# Mutating a minibinder against a Clostridium iron-sulfur cluster biosynthesis protein

The target was an iron-sulfur cluster biosynthesis family protein from Clostridium, or possibly one domain of it: MNINIDEKAKEALIKLGANSQDEYVRIKATLSCGVSYYELFTDFKREDDKVFNIDGIKFVLDEYSEKACDNTTIFYDRDKYINGFYIKENK

The starting design was a 68-residue minibinder: NEEEEEEEERRRRLRRRPRLVIFPKKALLAAAGNPAEIRRIIRRIVERIRRRLAREGLPEAEIEVQVV

Predicted structure:
């Protein structure tokens, strides 16, 4: 799985997880109503999760989400979004 | 004991954090022909997410929708 993390997003994700010992960043990809979309939140690890450490940040993804997030980049821009994070497919 | 109570309180705080729901603009445009239909698709998906969250014990979770 190849997920890139933009430098601003890396800093923000570290802060998100810095106060929690059991927290992982979950990215959940879902196909619904003909639309593929992502959910980003902090969560506990579940038995069937795949665990990734990327730039010191712990992620959990289910198998579908791992495939869906291949070749994507996580960005952060509080001027654009209230919580700042967003995900885009790499070119 | 107090460690268990602190862990449970930490978990409650985690469950209350906003959930980011991120729609690729390209995917929405491929699925819908106009802004009203895009809004209906997003609303339908958010409603499904909220029902799932309610079943998971998180009916009060905040959801932030983004189109990218």
């Amino acid at each position: 799985m190849n997920i890139n993390i933009d430098e601003k997003a890396k800093e923000a994700l570290i802060k998100l997880g810095a106060n929690s010992q059991d927290e992982y960043v979950r990215i959940k990809a879902t196909l619904s109503c003909g639309v593929s979309y992502y959910e980003l939140f902090t969560d506990f690890k579940r038995e069937d999760d795949k665990v990734f450490n990327i730039d010191g940040i712990k992620f959990v993804l289910d198998e579908y989400s791992e495939k869906a997030c291949d070749n994507t980049t996580i960005f952060y821009d509080r001027d654009k979004y209230i919580n700042g994070f967003y995900i885009k497919e790499n070119k | 004991n107090e460690e268990e109570e602190e862990e449970e309180e930490r978990r409650r705080r985690l469950r209350r954090r906003p959930r980011l729901v991120i729609f690729p603009k390209k995917a929405l445009l491929a699925a819908a022909g106009n802004p009203a239909e895009i809004r209906r698709i997003i609303r339908r998906i958010v409603e499904r997410i909220r029902r799932r969250l309610a079943r998971e014990g998180l009916p009060e979770a905040e959801i932030e929708v983004q189109v990218v």

At the centre of the site, the binder's first strand paired with a target strand, with backbone hydrogen bonds joining binder Leu20 to target Leu40 and binder Ile22 to target Tyr38. On one side, the binder's second and third helices covered target Ser32, Cys33, Val35 and Tyr37. On the other, its second strand ran along the target from Tyr81 to Tyr86. Its first helix reached target Phe44.

All structures and changes in binding here came from computation, and none was measured. Each design added a mutation to the best one so far, which we will call the reference.

## Pro24Val

We began with Pro24Val in the binder's first strand, a variant predicted to bind far more weakly than the starting design. Proline had rested against target Tyr38, but with valine the binder could not be placed reliably. Proline's ring restricts the backbone, and that restraint may have held the strand in shape for pairing.

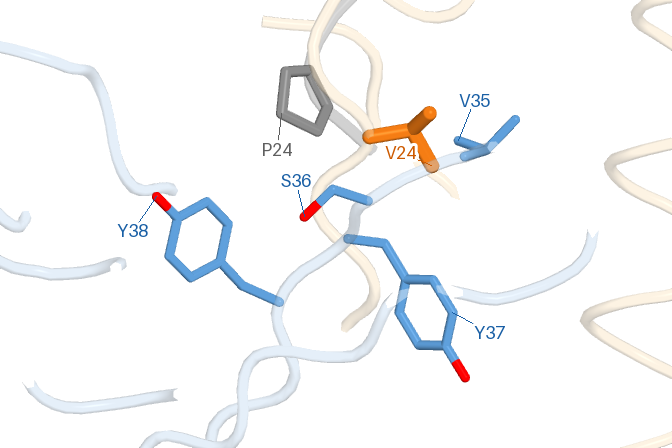
Pro24Val, with the old side chain in gray, the new one in orange, and target Val35, Ser36, Tyr37 and Tyr38 in blue. Dashes in these pictures mark polar contacts in a single prediction; the discussion ignores those that don't recur across predictions.

## Glu4Asn

Glu4Asn, in the first helix, left the design a stronger predicted binder, and it became the reference. Neither residue touched the target consistently. Elsewhere, binder Ile41 gained contact with target Val35, but the contacts did not explain how removing this charge helped.

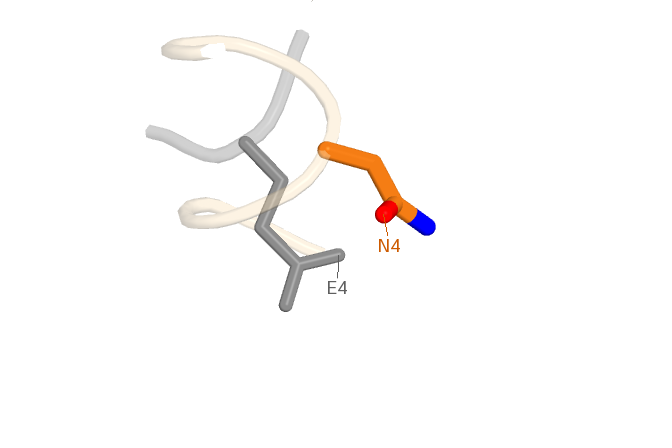
Glu4Asn, with no target residue near enough to draw.

## Ile45Tyr

After Ile45Tyr in the third helix, modelled binding deteriorated sharply. Isoleucine had fitted against target Ser32, Cys33 and Tyr37. Tyrosine traded Cys33 for Val35 and hydrogen-bonded to the Ser32 backbone. However, binder Leu28 and Ile41 lost target Val35, and binder Arg44 lost Cys33. The larger ring probably displaced its neighbours, costing more than a hydrogen bond could repay.

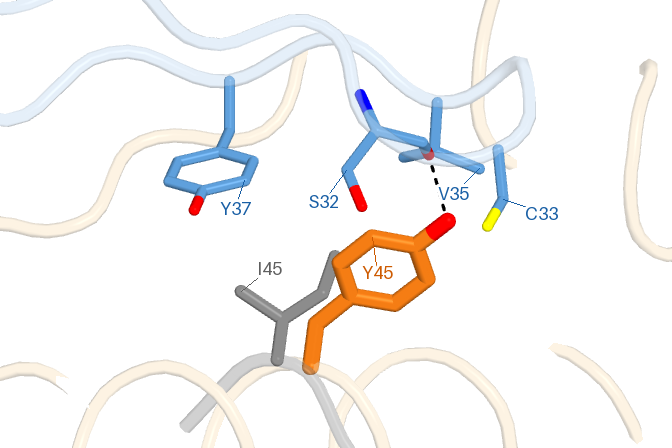
Ile45Tyr beside target Ser32, Cys33, Val35 and Tyr37.

## Leu28Phe

For Leu28Phe, in the second helix, binding was predicted to weaken. Both side chains touched target Val35. Elsewhere, a salt bridge formed between binder Lys26 and target Glu89, while that between binder Arg10 and target Asp22 disappeared. A rigid ring may have fitted the small valine less well than leucine did.

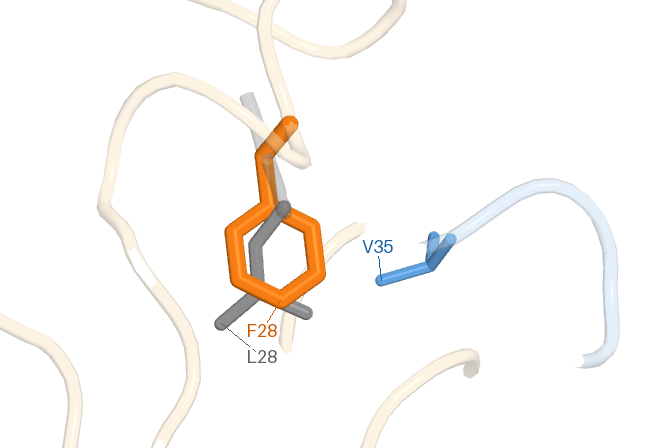
Leu28Phe next to target Val35.

## Ala31Met

The Ala31Met variant, also in the second helix, was expected to bind on par with the reference and was not kept. Alanine had only grazed target Gly34 and Val35, whereas methionine settled against them. Val35 also gained binder Ile45 but lost binder Ile41, so the packing may have been redistributed without net benefit.

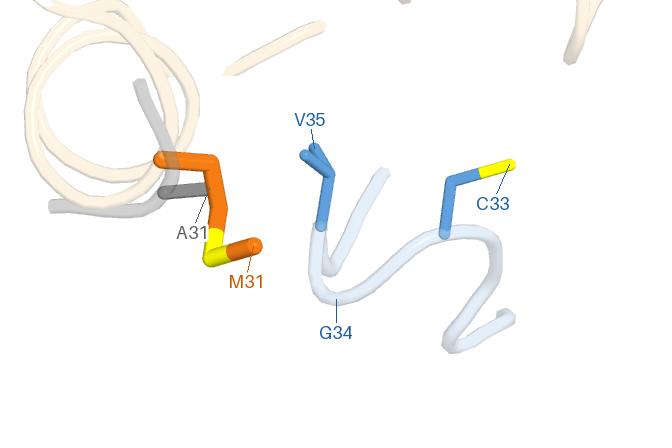
Ala31Met with target Cys33, Gly34 and Val35.

## Ile22Leu

Ile22Leu, in the first strand, made for a weaker binder in the prediction. Leucine preserved the backbone hydrogen bond to target Tyr38 and the contacts with Tyr86 and Ile87, and even added packing against Tyr38. The contacts therefore did not explain the loss. Isoleucine branches at its beta carbon, which generally favours strands and may have mattered here.

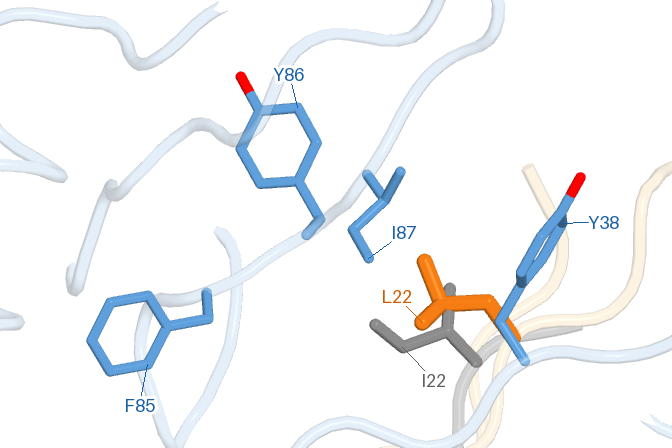
Ile22Leu among target Tyr38, Phe85, Tyr86 and Ile87.

## Val21Glu

After Val21Glu, one position back along the strand, computed binding fell steeply. Valine had leaned on target Tyr37, and the glutamate variant yielded no trustworthy complex. Replacing a compact hydrophobic group with a longer, charged one probably spoiled that fit, since a carboxylate is costly to shield from water.

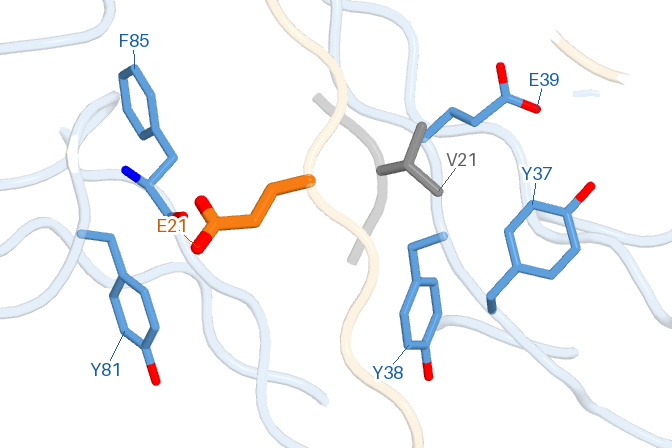
Val21Glu laid onto the earlier design's pose, with target Tyr37, Tyr38, Glu39, Tyr81 and Phe85.

## Pro24Val alongside Glu4Asn

For Pro24Val, now tried on the reference carrying Asn4, predicted binding again dropped far. Where proline had met target Tyr38, valine once more left the binder's placement uncertain. Whatever Asn4 contributed, it did not make up for losing the proline.

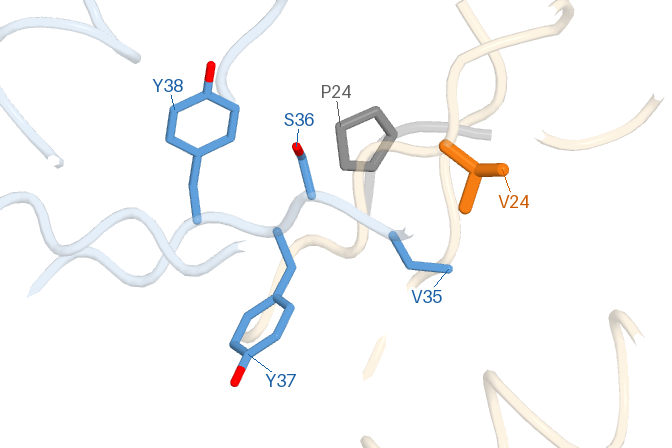
Pro24Val near target Val35, Ser36, Tyr37 and Tyr38.

## Leu28Trp

Back in the second helix, the Leu28Trp variant was predicted to bind much more weakly than the reference. Tryptophan still touched target Val35, but binder Arg44 and Ile45 both lost target Cys33. A new backbone hydrogen bond from binder Leu14 to target Thr42 did not compensate. The penalty exceeded that for phenylalanine, suggesting that the extra bulk disturbed the neighbouring helix.

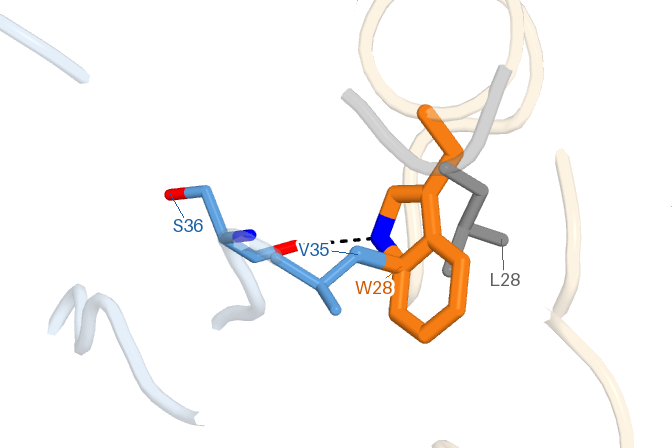
Leu28Trp with target Val35 and Ser36, the old binder laid onto the new pose.

## Val21Thr

Val21Thr, in the first strand, left a far weaker predicted binder. In place of valine's contact with target Tyr37, there was no dependable arrangement to inspect. Notice how small this change was: threonine has nearly valine's shape, with a hydroxyl replacing a methyl. Together with glutamate, it suggested that the position tolerated polarity poorly.

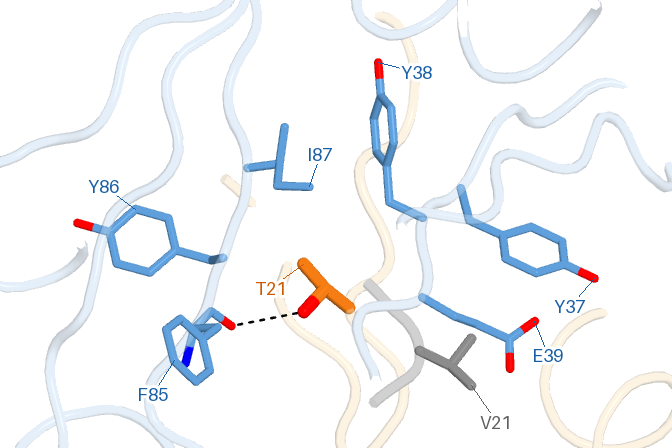
Val21Thr with target Tyr37, Tyr38, Glu39, Phe85, Tyr86 and Ile87.

## Gln66Trp

Modelled binding deteriorated greatly after Gln66Trp in the second strand. Glutamine had both touched target Tyr81 and hydrogen-bonded to the Phe85 backbone, while tryptophan kept only the Tyr81 contact. Among other losses, binder Val68 came away from Tyr81. The large ring apparently could not stand in for a slender amide able to reach the target's backbone.

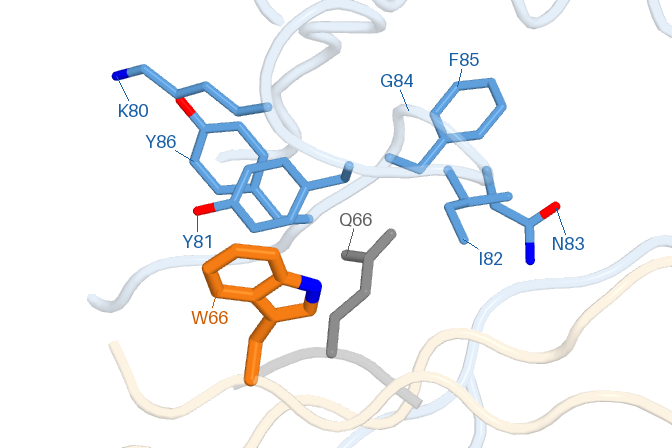
Gln66Trp beside the target stretch from Lys80 to Tyr86.

## Val21Met

For Val21Met, in the first strand, binding was computed to decline severely. Methionine maintained the contact with target Tyr37, while binder Gln66 gained target Tyr86 and binder Arg10 lost target Phe44. Those shifts hardly explained so large a drop. With glutamate, threonine and methionine all faring badly, we could infer a need for both valine's nonpolar surface and its short, branched shape.

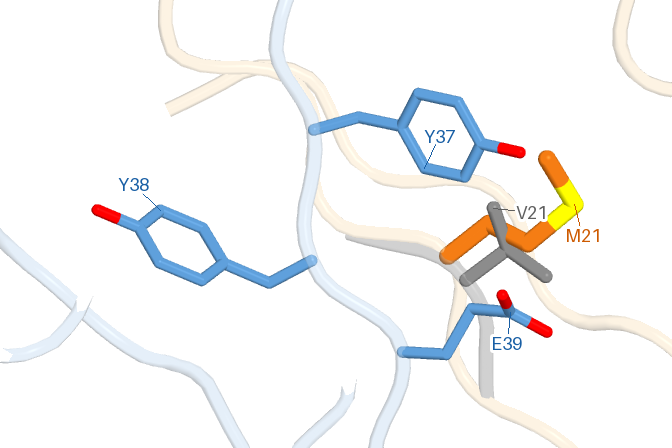
Val21Met against target Tyr37, Tyr38 and Glu39.

## Leu28Val

The Leu28Val variant, in the second helix, was expected to bind more weakly than the reference. The shorter side chain scarcely reached target Val35, which leucine had packed against. Since both aromatic replacements had also lost ground, leucine seemed long enough to fill the gap without crowding it.

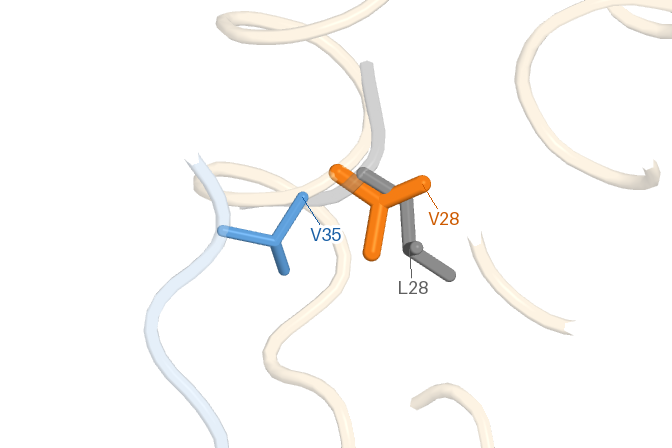
Leu28Val with target Val35.

## Glu64Leu

Glu64Leu, in the second strand, produced a stronger predicted binder and joined Asn4 in the reference. Glutamate had hydrogen-bonded to the target in the starting design, but in the Asn4 reference it merely rested on target Asn83. Leucine kept that contact, while binder Pro24 gained target Tyr37 and binder Pro18 lost Asn83. A neutral side chain may have offered similar packing without the cost of partly burying a charge.

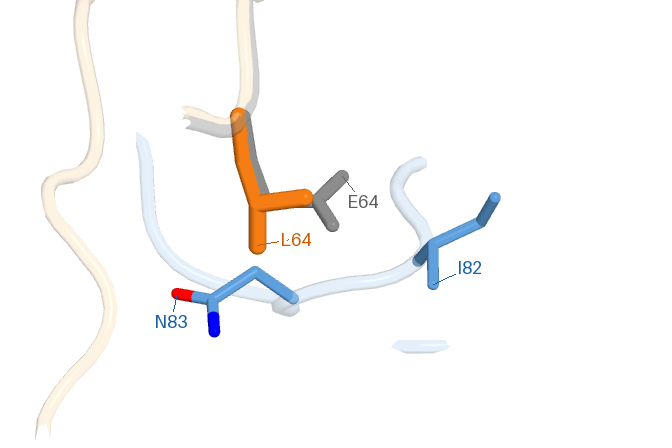
Glu64Leu beside target Ile82 and Asn83.

## Phe23Trp

After Phe23Trp in the first strand, predicted binding fell far below that of the new reference. Phenylalanine had lain against target Val35 and Tyr37, whereas tryptophan gave no convincing bound structure. The binder's helices converged on those same residues, so there was probably little room for a larger ring.

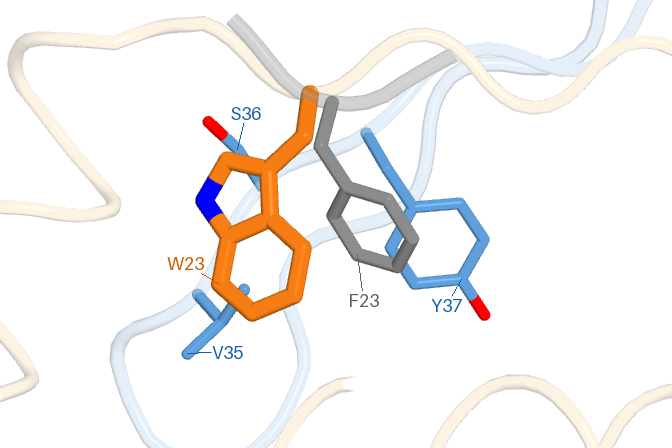
Phe23Trp with target Val35, Ser36 and Tyr37.

## Leu20Phe

For Leu20Phe, also in the first strand, binding was predicted to improve, and the mutation was carried forward. Phenylalanine retained the backbone hydrogen bond with target Leu40 and the contacts with Asn83 and Phe85, but packed against Leu16 in place of Leu40. Binder Pro18 also gained Leu16, and binder Ile22 gained Phe85. The ring plausibly filled this hydrophobic patch more fully, outweighing the loss of binder Gln66's hydrogen bond to the Phe85 backbone.

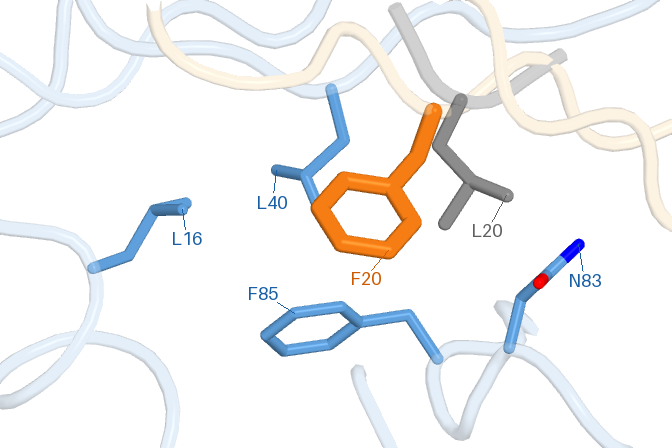
Leu20Phe among target Leu16, Leu40, Asn83 and Phe85.

## Leu53Ala

The Leu53Ala variant, in the third helix, was expected to bind about as well as the reference, which stayed unchanged. Neither residue made lasting contact with the target, which probably explained the tolerance. Some contacts shifted elsewhere, with binder Arg17 and Phe20 losing target Leu16 and Arg17 gaining Thr42.

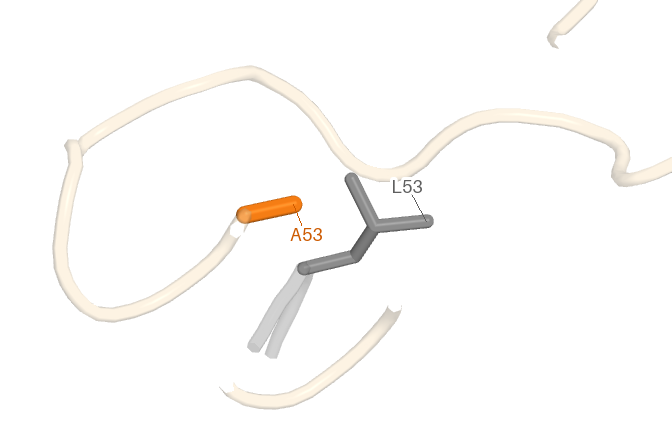
Leu53Ala, with no target residue close enough to show.

## Gln66Phe

Gln66Phe, in the second strand, left the binder weaker in the model. In this reference, glutamine touched target Tyr81 and hydrogen-bonded to the backbone of Ile82 and Asn83. Phenylalanine lay against Ile82 and Gly84 without those bonds, and binder Pro18 and Phe20 lost target Leu16. As with tryptophan, aromatic packing seemed a poor exchange for polar contact with the backbone.

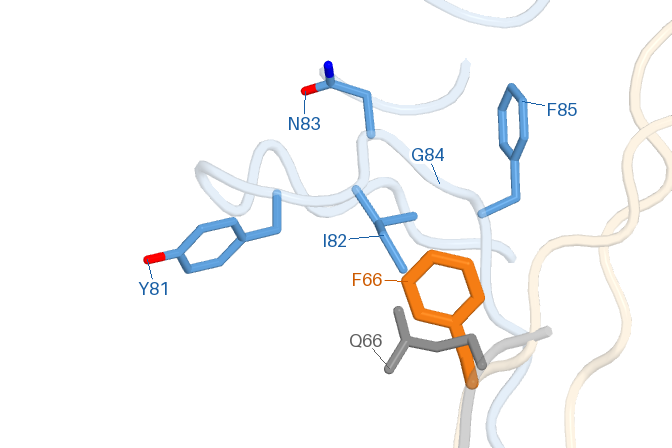
Gln66Phe along target Tyr81, Ile82, Asn83, Gly84 and Phe85.

## Arg19Ile

Computed binding remained comparable after Arg19Ile in the first strand, and the mutation was not retained. Both side chains rested on target Phe41. That contact presumably depended on hydrocarbon surface, which either residue could supply, more than on arginine's charge.

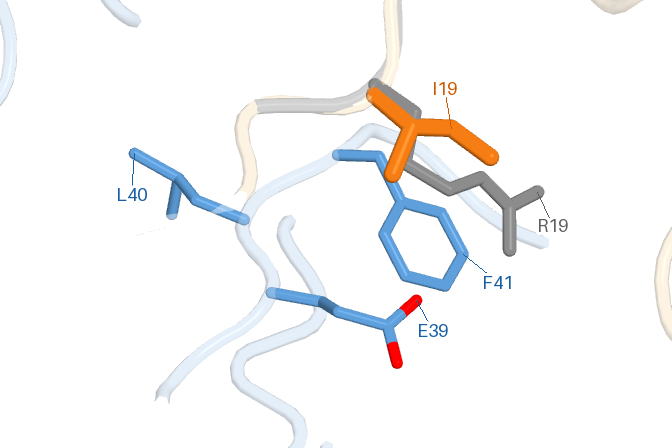
Arg19Ile beside target Glu39, Leu40 and Phe41.

## Glu4Asn, Glu64Leu and Leu20Phe together

The best design carried Glu4Asn, Glu64Leu and Leu20Phe, and was predicted to bind far better than the start: NEENEEEEERRRRLRRRPRFVIFPKKALLAAAGNPAEIRRIIRRIVERIRRRLAREGLPEAEILVQVV

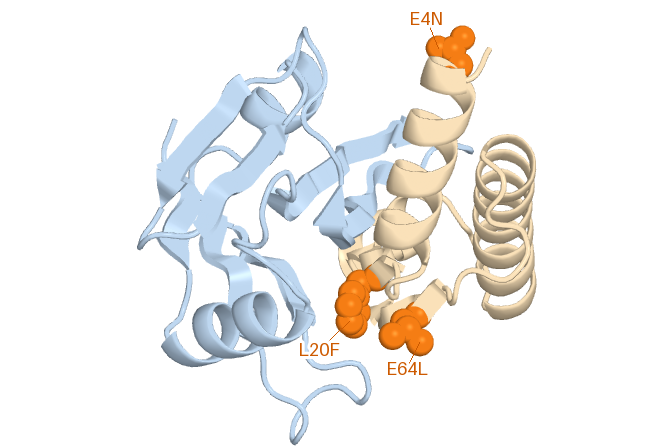
The whole final complex, with the target in pale blue, the binder in pale orange, and the side chains changed by Glu4Asn, Leu20Phe and Glu64Leu as orange spheres.

## What this target wanted from a binder

The predictions favoured a binder strand paired with target Tyr38 and Leu40 and carrying closely fitted hydrophobic side chains. On the binder, that meant Val21 against target Tyr37, Ile22 against Tyr86 and Ile87, Phe23 against Val35 and Tyr37, and proline at position 24. Extra bulk paid off at position 20, where phenylalanine reached target Leu16.

Around target Cys33 and Val35, they favoured medium-sized aliphatic residues, the binder's Leu28 and Ile45. Near target Tyr81 and Asn83, they preferred leucine to glutamate at binder position 64 and a hydrogen-bonding glutamine at 66. Binder Asn4 was favoured for no visible reason, while positions 19, 31 and 53 each tolerated the replacement tried.

They argued against polar or longer residues at binder position 21, aromatic rings at 28, 45 and 66, a shorter side chain at 28, and valine at 24. Even the conservative Ile22Leu and Phe23Trp weakened predicted binding, so along the paired strand this target appeared to select for shape as well as hydrophobicity.